# Mutational analysis of a nanobody designed against GldH

The target was the gliding motility lipoprotein GldH from a Flavobacteriales bacterium, with the sequence: MKHASIIIRFMCCITLLTSCDPNRVYEENKAIEGDAWKVSEPLNFEAEITDTTQAYNVYLNVRNASHYGYRNLYMLVATTFPNEQVIQDTVQVLLANEAGEWLGSGMGDIWDSQVMWKHAVRFPMAGKYRFRLEQAMRVDPLPFIMEVGIRIEKFERP

The starting binder was a 125-residue nanobody: QVQLQESGGGLVQAGGSLRLSCAASGHTYSLYRMGWFRQAPGKEREFVGAIRLIDGSTSYADSVKDRFTISRDNAKNTVYLEMNNLKPEDTAVYYCAAGTVVTTRSLSDNKVAYWGQGTQVTVSS

Predicted structure:
């Protein structure tokens, strides 16, 4: 009984560990206080990259409420490299089509969008990469943006 | 902003073949899926097939899955629809469509971010 029970639990844990998202290197989403994103409150993300020969895809994650008043979200993304060099990008995420229908996945009044920002890129050095995300809409605070995040995954040529 | 330009439509006899092209320009880095819809006169626009740009995996409507093939050229930001064994029922305006959101499982009409202008395909008997 004890040995059989231990073996079953061990096999279940191993199976669960090996079947989860195997290409994910990093994914983090951060809640925005009061569901209203202030320009003065950028969100910071930190990912460790160890393999400079590997290609990666980088995604931006956005959760918005149905009352969000725009079809898009502009963000400033500042990337700080392990050597402390910084680059900045302005990124537009399209959240709704021309008819105002949300493009993301959702139920009720919450919509999740994952949009590719970088495809098949390599990181030039190993170490910690920091990403600072700041809303760049003309409204401050920007209501009905609930979470934003970054996902980094390995890209394998098919 | 992304623009989609179709080409390759025309008149073809039943049993024939035709290849459509769709070239994407602008912020193409944000495109995740591309595909094709069609609309015959008096009918609703219907899904034909799609390709996921990162890995080339394809899906097709049942009515075309043995006859149509979607392929891509990522260097040219272009997707192709190869149509074989064409039937009069395939007569329609064919629209290129593109989606941006990864978490959407399919490229349904209301999840399309960008549409092309359409190209006419006519299959005569």

Residues were numbered sequentially along each chain, not by an antibody scheme. The site on GldH included the strand residues Tyr59, Leu94, Ser105 and Trp111 to Trp117, together with the loop residues Asn97 and Glu101 to Gly104. The nanobody engaged it mainly through CDR3, with a contribution from CDR2.

All structures and binding outcomes were computed, and none was tested experimentally. Each mutant was built from and compared with the reference, the best design so far, which was initially the starting nanobody.

## S30Y and I54V

Given S30Y and I54V, the binder was predicted to bind about as well as before. In CDR1, Ser30 had only grazed target Val115 and Met116, whereas Tyr30 lay against target Val91 and Gln92 and hydrogen-bonded to the latter's backbone. In CDR2, shortening Ile54 to valine gave up packing against target Met116 and His119. A gain and a loss may have cancelled, and neither mutation was kept.

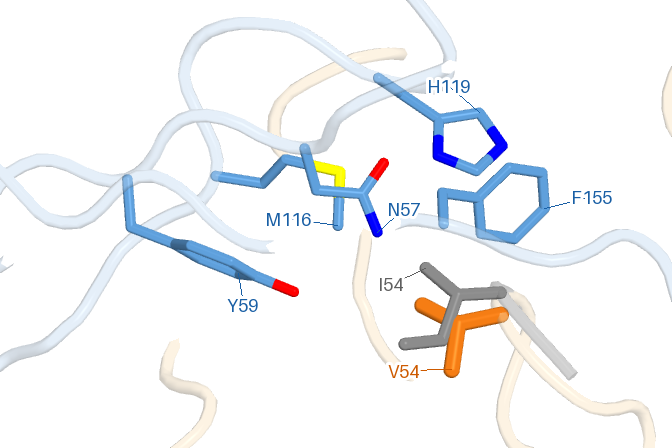
I54V near target Met116, His119 and Phe155, with the old side chain in gray, the new one in orange and target residues in blue. Throughout, dashed lines are the polar contacts of just the one model drawn; the text counts only contacts that most of the models share.

## S30Y and V102P

When S30Y was paired with V102P, the predicted outcome was a steep decline in binding. Val102 in CDR3 had rested against target Tyr59 and Gln114, sharing a main-chain hydrogen bond with Gln114, but the mutant could not be placed reliably. Proline lacks an amide hydrogen and constrains the backbone, making it the likelier cause, although it was not tested alone.

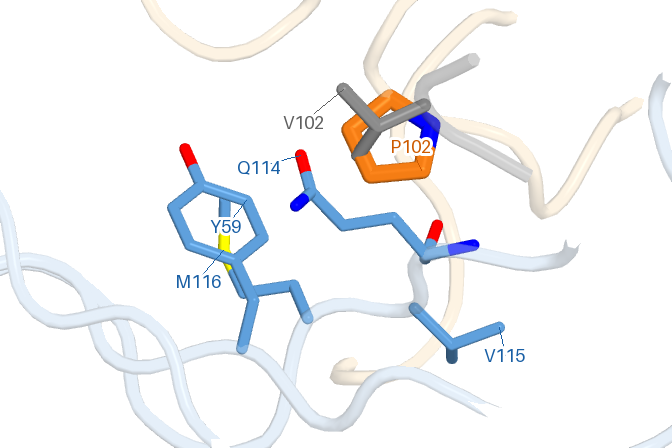
V102P overlaid on the reference pose, beside target Tyr59 and Gln114.

## T103Q

Introduced into CDR3, T103Q severely compromised predicted affinity. Binder Thr103 had hydrogen-bonded to target Ser105, and no dependable complex emerged with glutamine. As both residues are polar, the longer side chain may have been the difficulty.

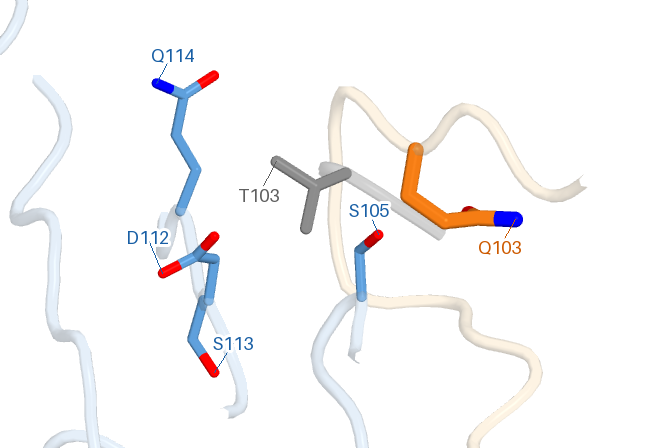
T103Q with target Ser105, Asp112, Ser113 and Gln114.

## K111L

K111L appeared highly detrimental to modelled binding. Lys111 in CDR3 had hydrogen-bonded to the backbone of target Trp102 and Gly104 while lying along target Leu103. Leucine offers hydrophobic surface but no side-chain donor, which may explain why the mutant's position on GldH was uncertain.

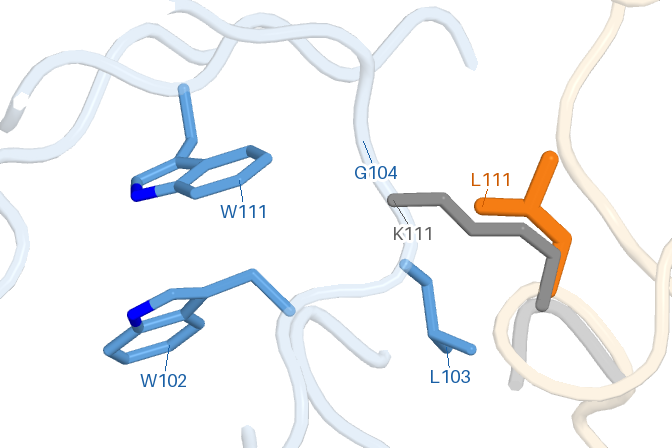
K111L overlaid on the reference pose, beside target Trp102, Leu103 and Gly104.

## D55Q and T104N

As a result of D55Q and T104N, computed affinity decreased sharply. Asp55 in CDR2 had merely brushed target Pro158, and Thr104 in CDR3 had lightly touched target Leu103 and Ser105. These marginal contacts did not explain why the mutant lacked a credible binding mode.

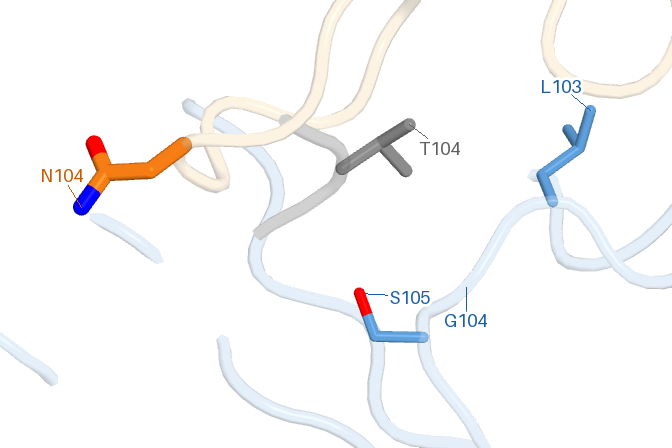
T104N superimposed on the reference pose, near target Leu103, Gly104 and Ser105.

## K111M

Swapped into the reference, K111M greatly impaired predicted binding. Methionine approximates the length and flexibility of the binder's lysine, yet it gave no well-defined complex. This suggested that a flexible chain beside target Leu103 was insufficient without the charged amine that bonded to the target backbone.

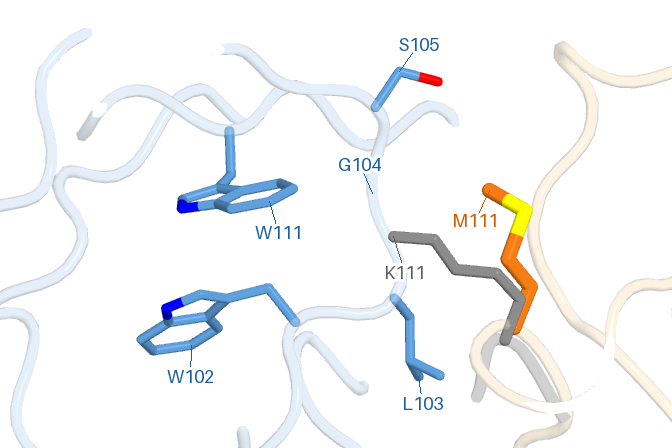
K111M superimposed on the reference pose, near target Trp102, Leu103 and Gly104.

## K111R and A113L

With K111R and A113L, the nanobody was expected to bind far worse, and its placement became unreliable. Arginine retained the charge of binder Lys111, but its broader tip may have suited the backbone of target Trp102 and Gly104 poorly. Alternatively, leucine may have crowded the spot where Ala113 of CDR3 had skimmed target Leu94 and Leu103.

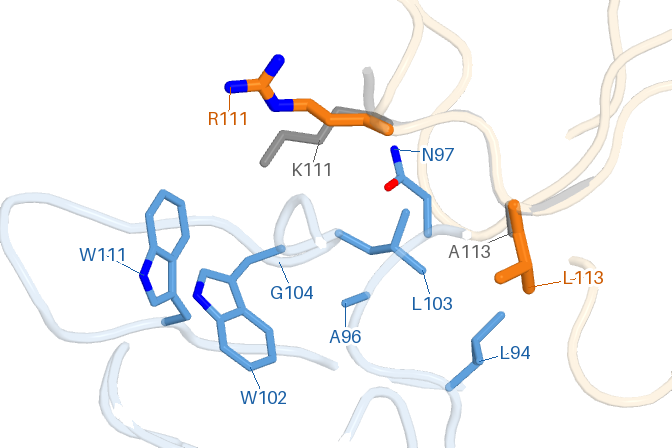
K111R and A113L laid onto the reference pose, with target Leu94 and Trp102 to Gly104.

## V101Y and T104L

The CDR3 mutations V101Y and T104L were made together, and the computed outcome was a large decline in binding. Binder Val101 had nestled against target Leu103, Gly104 and Ser113, where an aromatic ring might not fit. Leucine also enlarged the lightly engaged binder position 104, and with no trustworthy complex, neither mutation could be singled out.

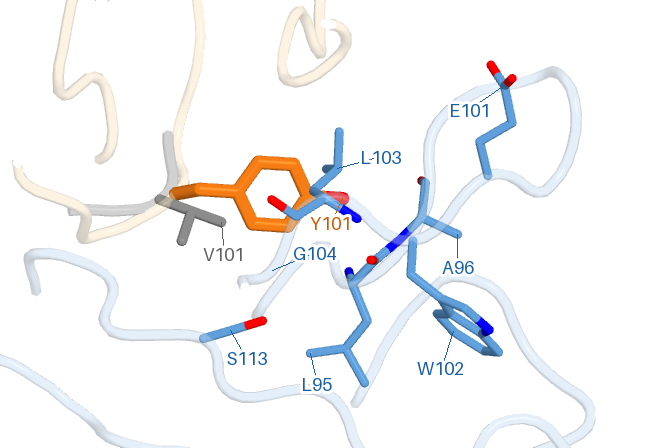
V101Y laid onto the reference pose, among target Leu103, Gly104 and Ser113.

## V112F

Once introduced, V112F left predicted affinity much reduced. Val112 in CDR3 had made only glancing contact with target Asn97 and Leu103, so lost contacts hardly accounted for the absence of a convincing complex. The bulkier ring may have disturbed the shape of CDR3.

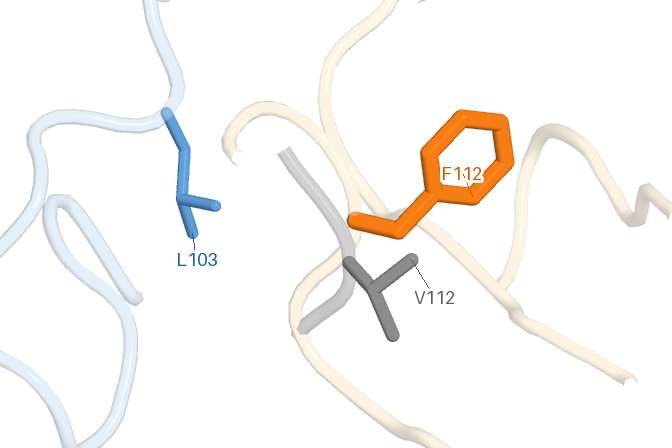
V112F beside target Leu103.

## T103Y

T103Y appeared strongly detrimental to predicted binding. The hydrogen bonding between binder Thr103 and target Ser105 had no identifiable replacement, as the mutant's orientation was unresolved. As with glutamine, the result was consistent with limited room at this position.

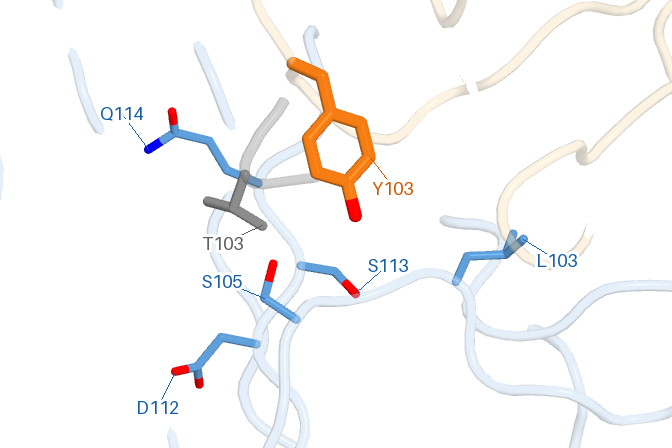
T103Y overlaid on the reference pose, near target Ser105, Asp112 and Gln114.

## V102L

Following V102L, modelled affinity fell steeply, and no secure binding geometry was found. Leucine is hydrophobic like valine, but longer and not β-branched. The binder's valine probably fitted better against target Tyr59 and favored the extended backbone that paired with target Gln114.

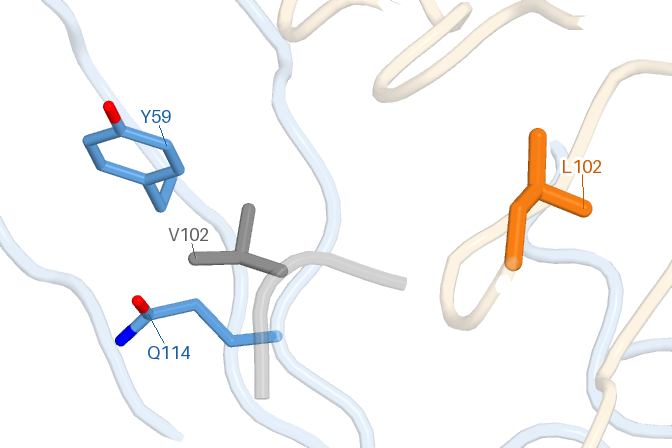
V102L superimposed on the reference pose, against target Tyr59 and Gln114.

## S30N

Placed in the reference, S30N boosted predicted binding. Where binder Ser30 had scarcely reached target Val115 and Met116, Asn30 settled against Val115. The modest extension may have improved the local fit, whereas the larger tyrosine had engaged a different patch. This mutant became the reference.

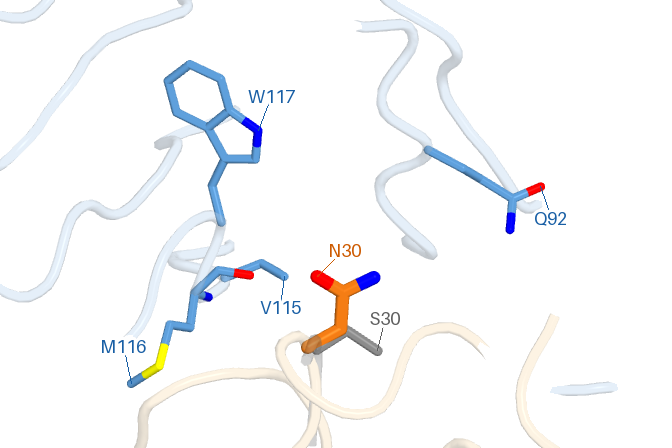
S30N with target Gln92, Val115, Met116 and Trp117.

## V101T

Given V101T, the new reference was predicted to bind worse. Binder Thr101 contacted target Leu103 and Ser113 just as valine had, and binder Ile54 regained packing against target His119, so the contacts alone did not explain the decline. Threonine resembles valine in shape, and the cost may have come from partly burying its hydroxyl.

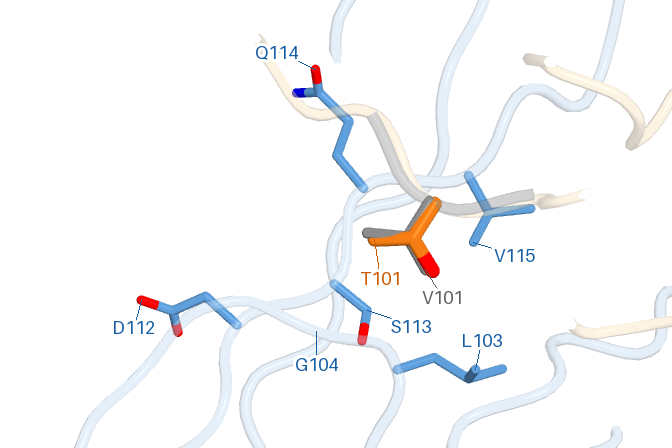
V101T among target Leu103, Gly104 and Ser113.

## Y29S and K111R

When Y29S and K111R were combined, the outcome was a marked decline in computed binding, with no reliable complex. Serine removed a CDR1 ring that had loosely touched target Met116 and Trp117, while arginine replaced the lysine bonded to target Trp102 and Gly104. Its presence in another much poorer mutant cast suspicion on K111R without isolating it.

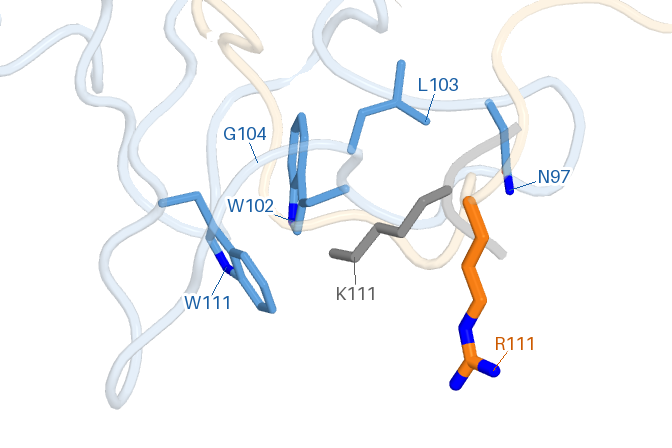
K111R laid onto the reference pose, beside target Trp102, Leu103 and Gly104.

## K111T and A113K

Introduced together, K111T and A113K heavily compromised predicted affinity and left the binding mode undetermined. Threonine was probably too short to reach the backbone of target Trp102 and Gly104. A lysine at binder position 113, where alanine had bordered target Leu94 and Leu103, did not compensate and may have added its own penalty.

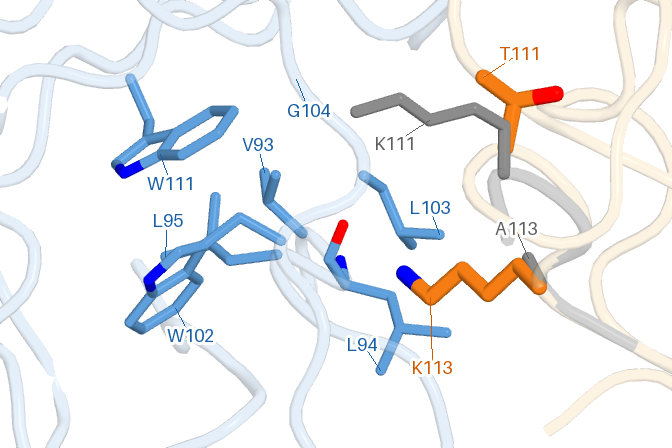
K111T and A113K overlaid on the reference pose, with target Leu94 and Trp102 to Gly104.

## N110S

N110S appeared largely inconsequential for predicted binding. Both asparagine and serine at this CDR3 position hydrogen-bonded to target Asn97 through their own backbone, which plausibly explained the tolerance. The reference kept Asn110.

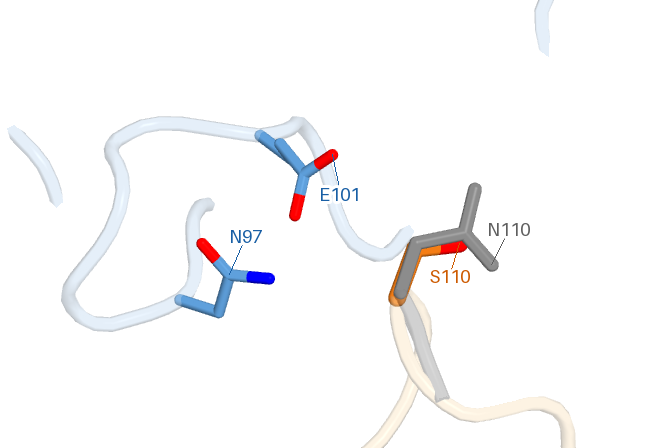
N110S beside target Asn97 and Glu101.

## T103N and T104V

As a result of T103N and T104V, predicted affinity increased. In the reference carrying S30N, neither threonine had maintained a stable contact with GldH. Binder Asn103 now hydrogen-bonded to the backbone of target Asp112 and Gln114 and leaned against Gln114, while binder Val104 packed against target Gly104 and Ser105. A short amide and a compact nonpolar neighbor seemed to suit this surface, although their contributions could not be separated. Both were kept.

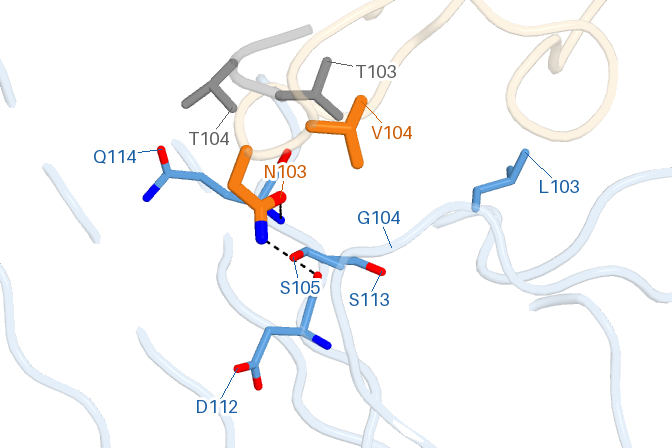
T103N and T104V with target Gly104, Ser105, Asp112 and Gln114.

## The final design: S30N, T103N and T104V

The best design overall carried S30N, T103N and T104V. Its interface was modelled with confidence, and its predicted binding was far better than that of the starting nanobody.

Its sequence was: QVQLQESGGGLVQAGGSLRLSCAASGHTYNLYRMGWFRQAPGKEREFVGAIRLIDGSTSYADSVKDRFTISRDNAKNTVYLEMNNLKPEDTAVYYCAAGTVVNVRSLSDNKVAYWGQGTQVTVSS

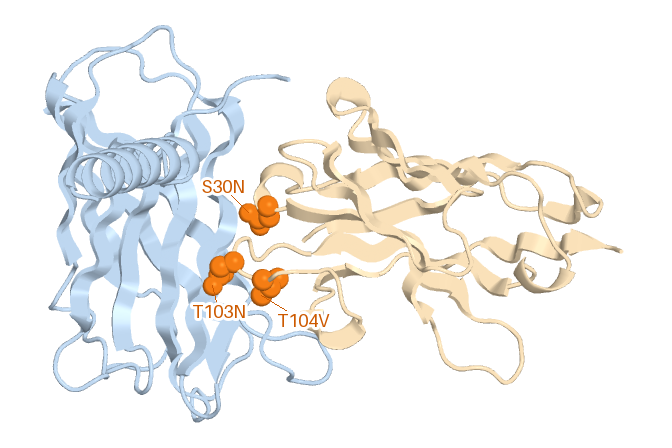
The final complex, with GldH in pale blue, the nanobody in pale orange and the side chains that differ from the start as orange spheres.

The predictions favored a binder whose CDR3 combined compact packing with hydrogen bonds to the GldH backbone. At its center were small, β-branched hydrophobic residues: binder Val101 against target Leu103, Gly104 and Ser113, and binder Val102 against target Tyr59 and Gln114. Beside them, the preferred pair was a short amide at binder position 103 and valine at 104. Binder Lys111 anchored the target loop from Trp102 to Gly104, and every mutant lacking it fared far worse.

Around this core, binder Tyr29 and Tyr114 supplied aromatic packing against target Trp117 and Leu94, respectively. Asparagine was favored at binder position 30, although its contact with target Val115 was not prominent in the final model, and binder position 110 accepted asparagine or serine. The predictions argued against a polar residue at binder position 101, leucine or probably proline at 102, long or bulky side chains at 103, phenylalanine at 112, and replacement of Lys111.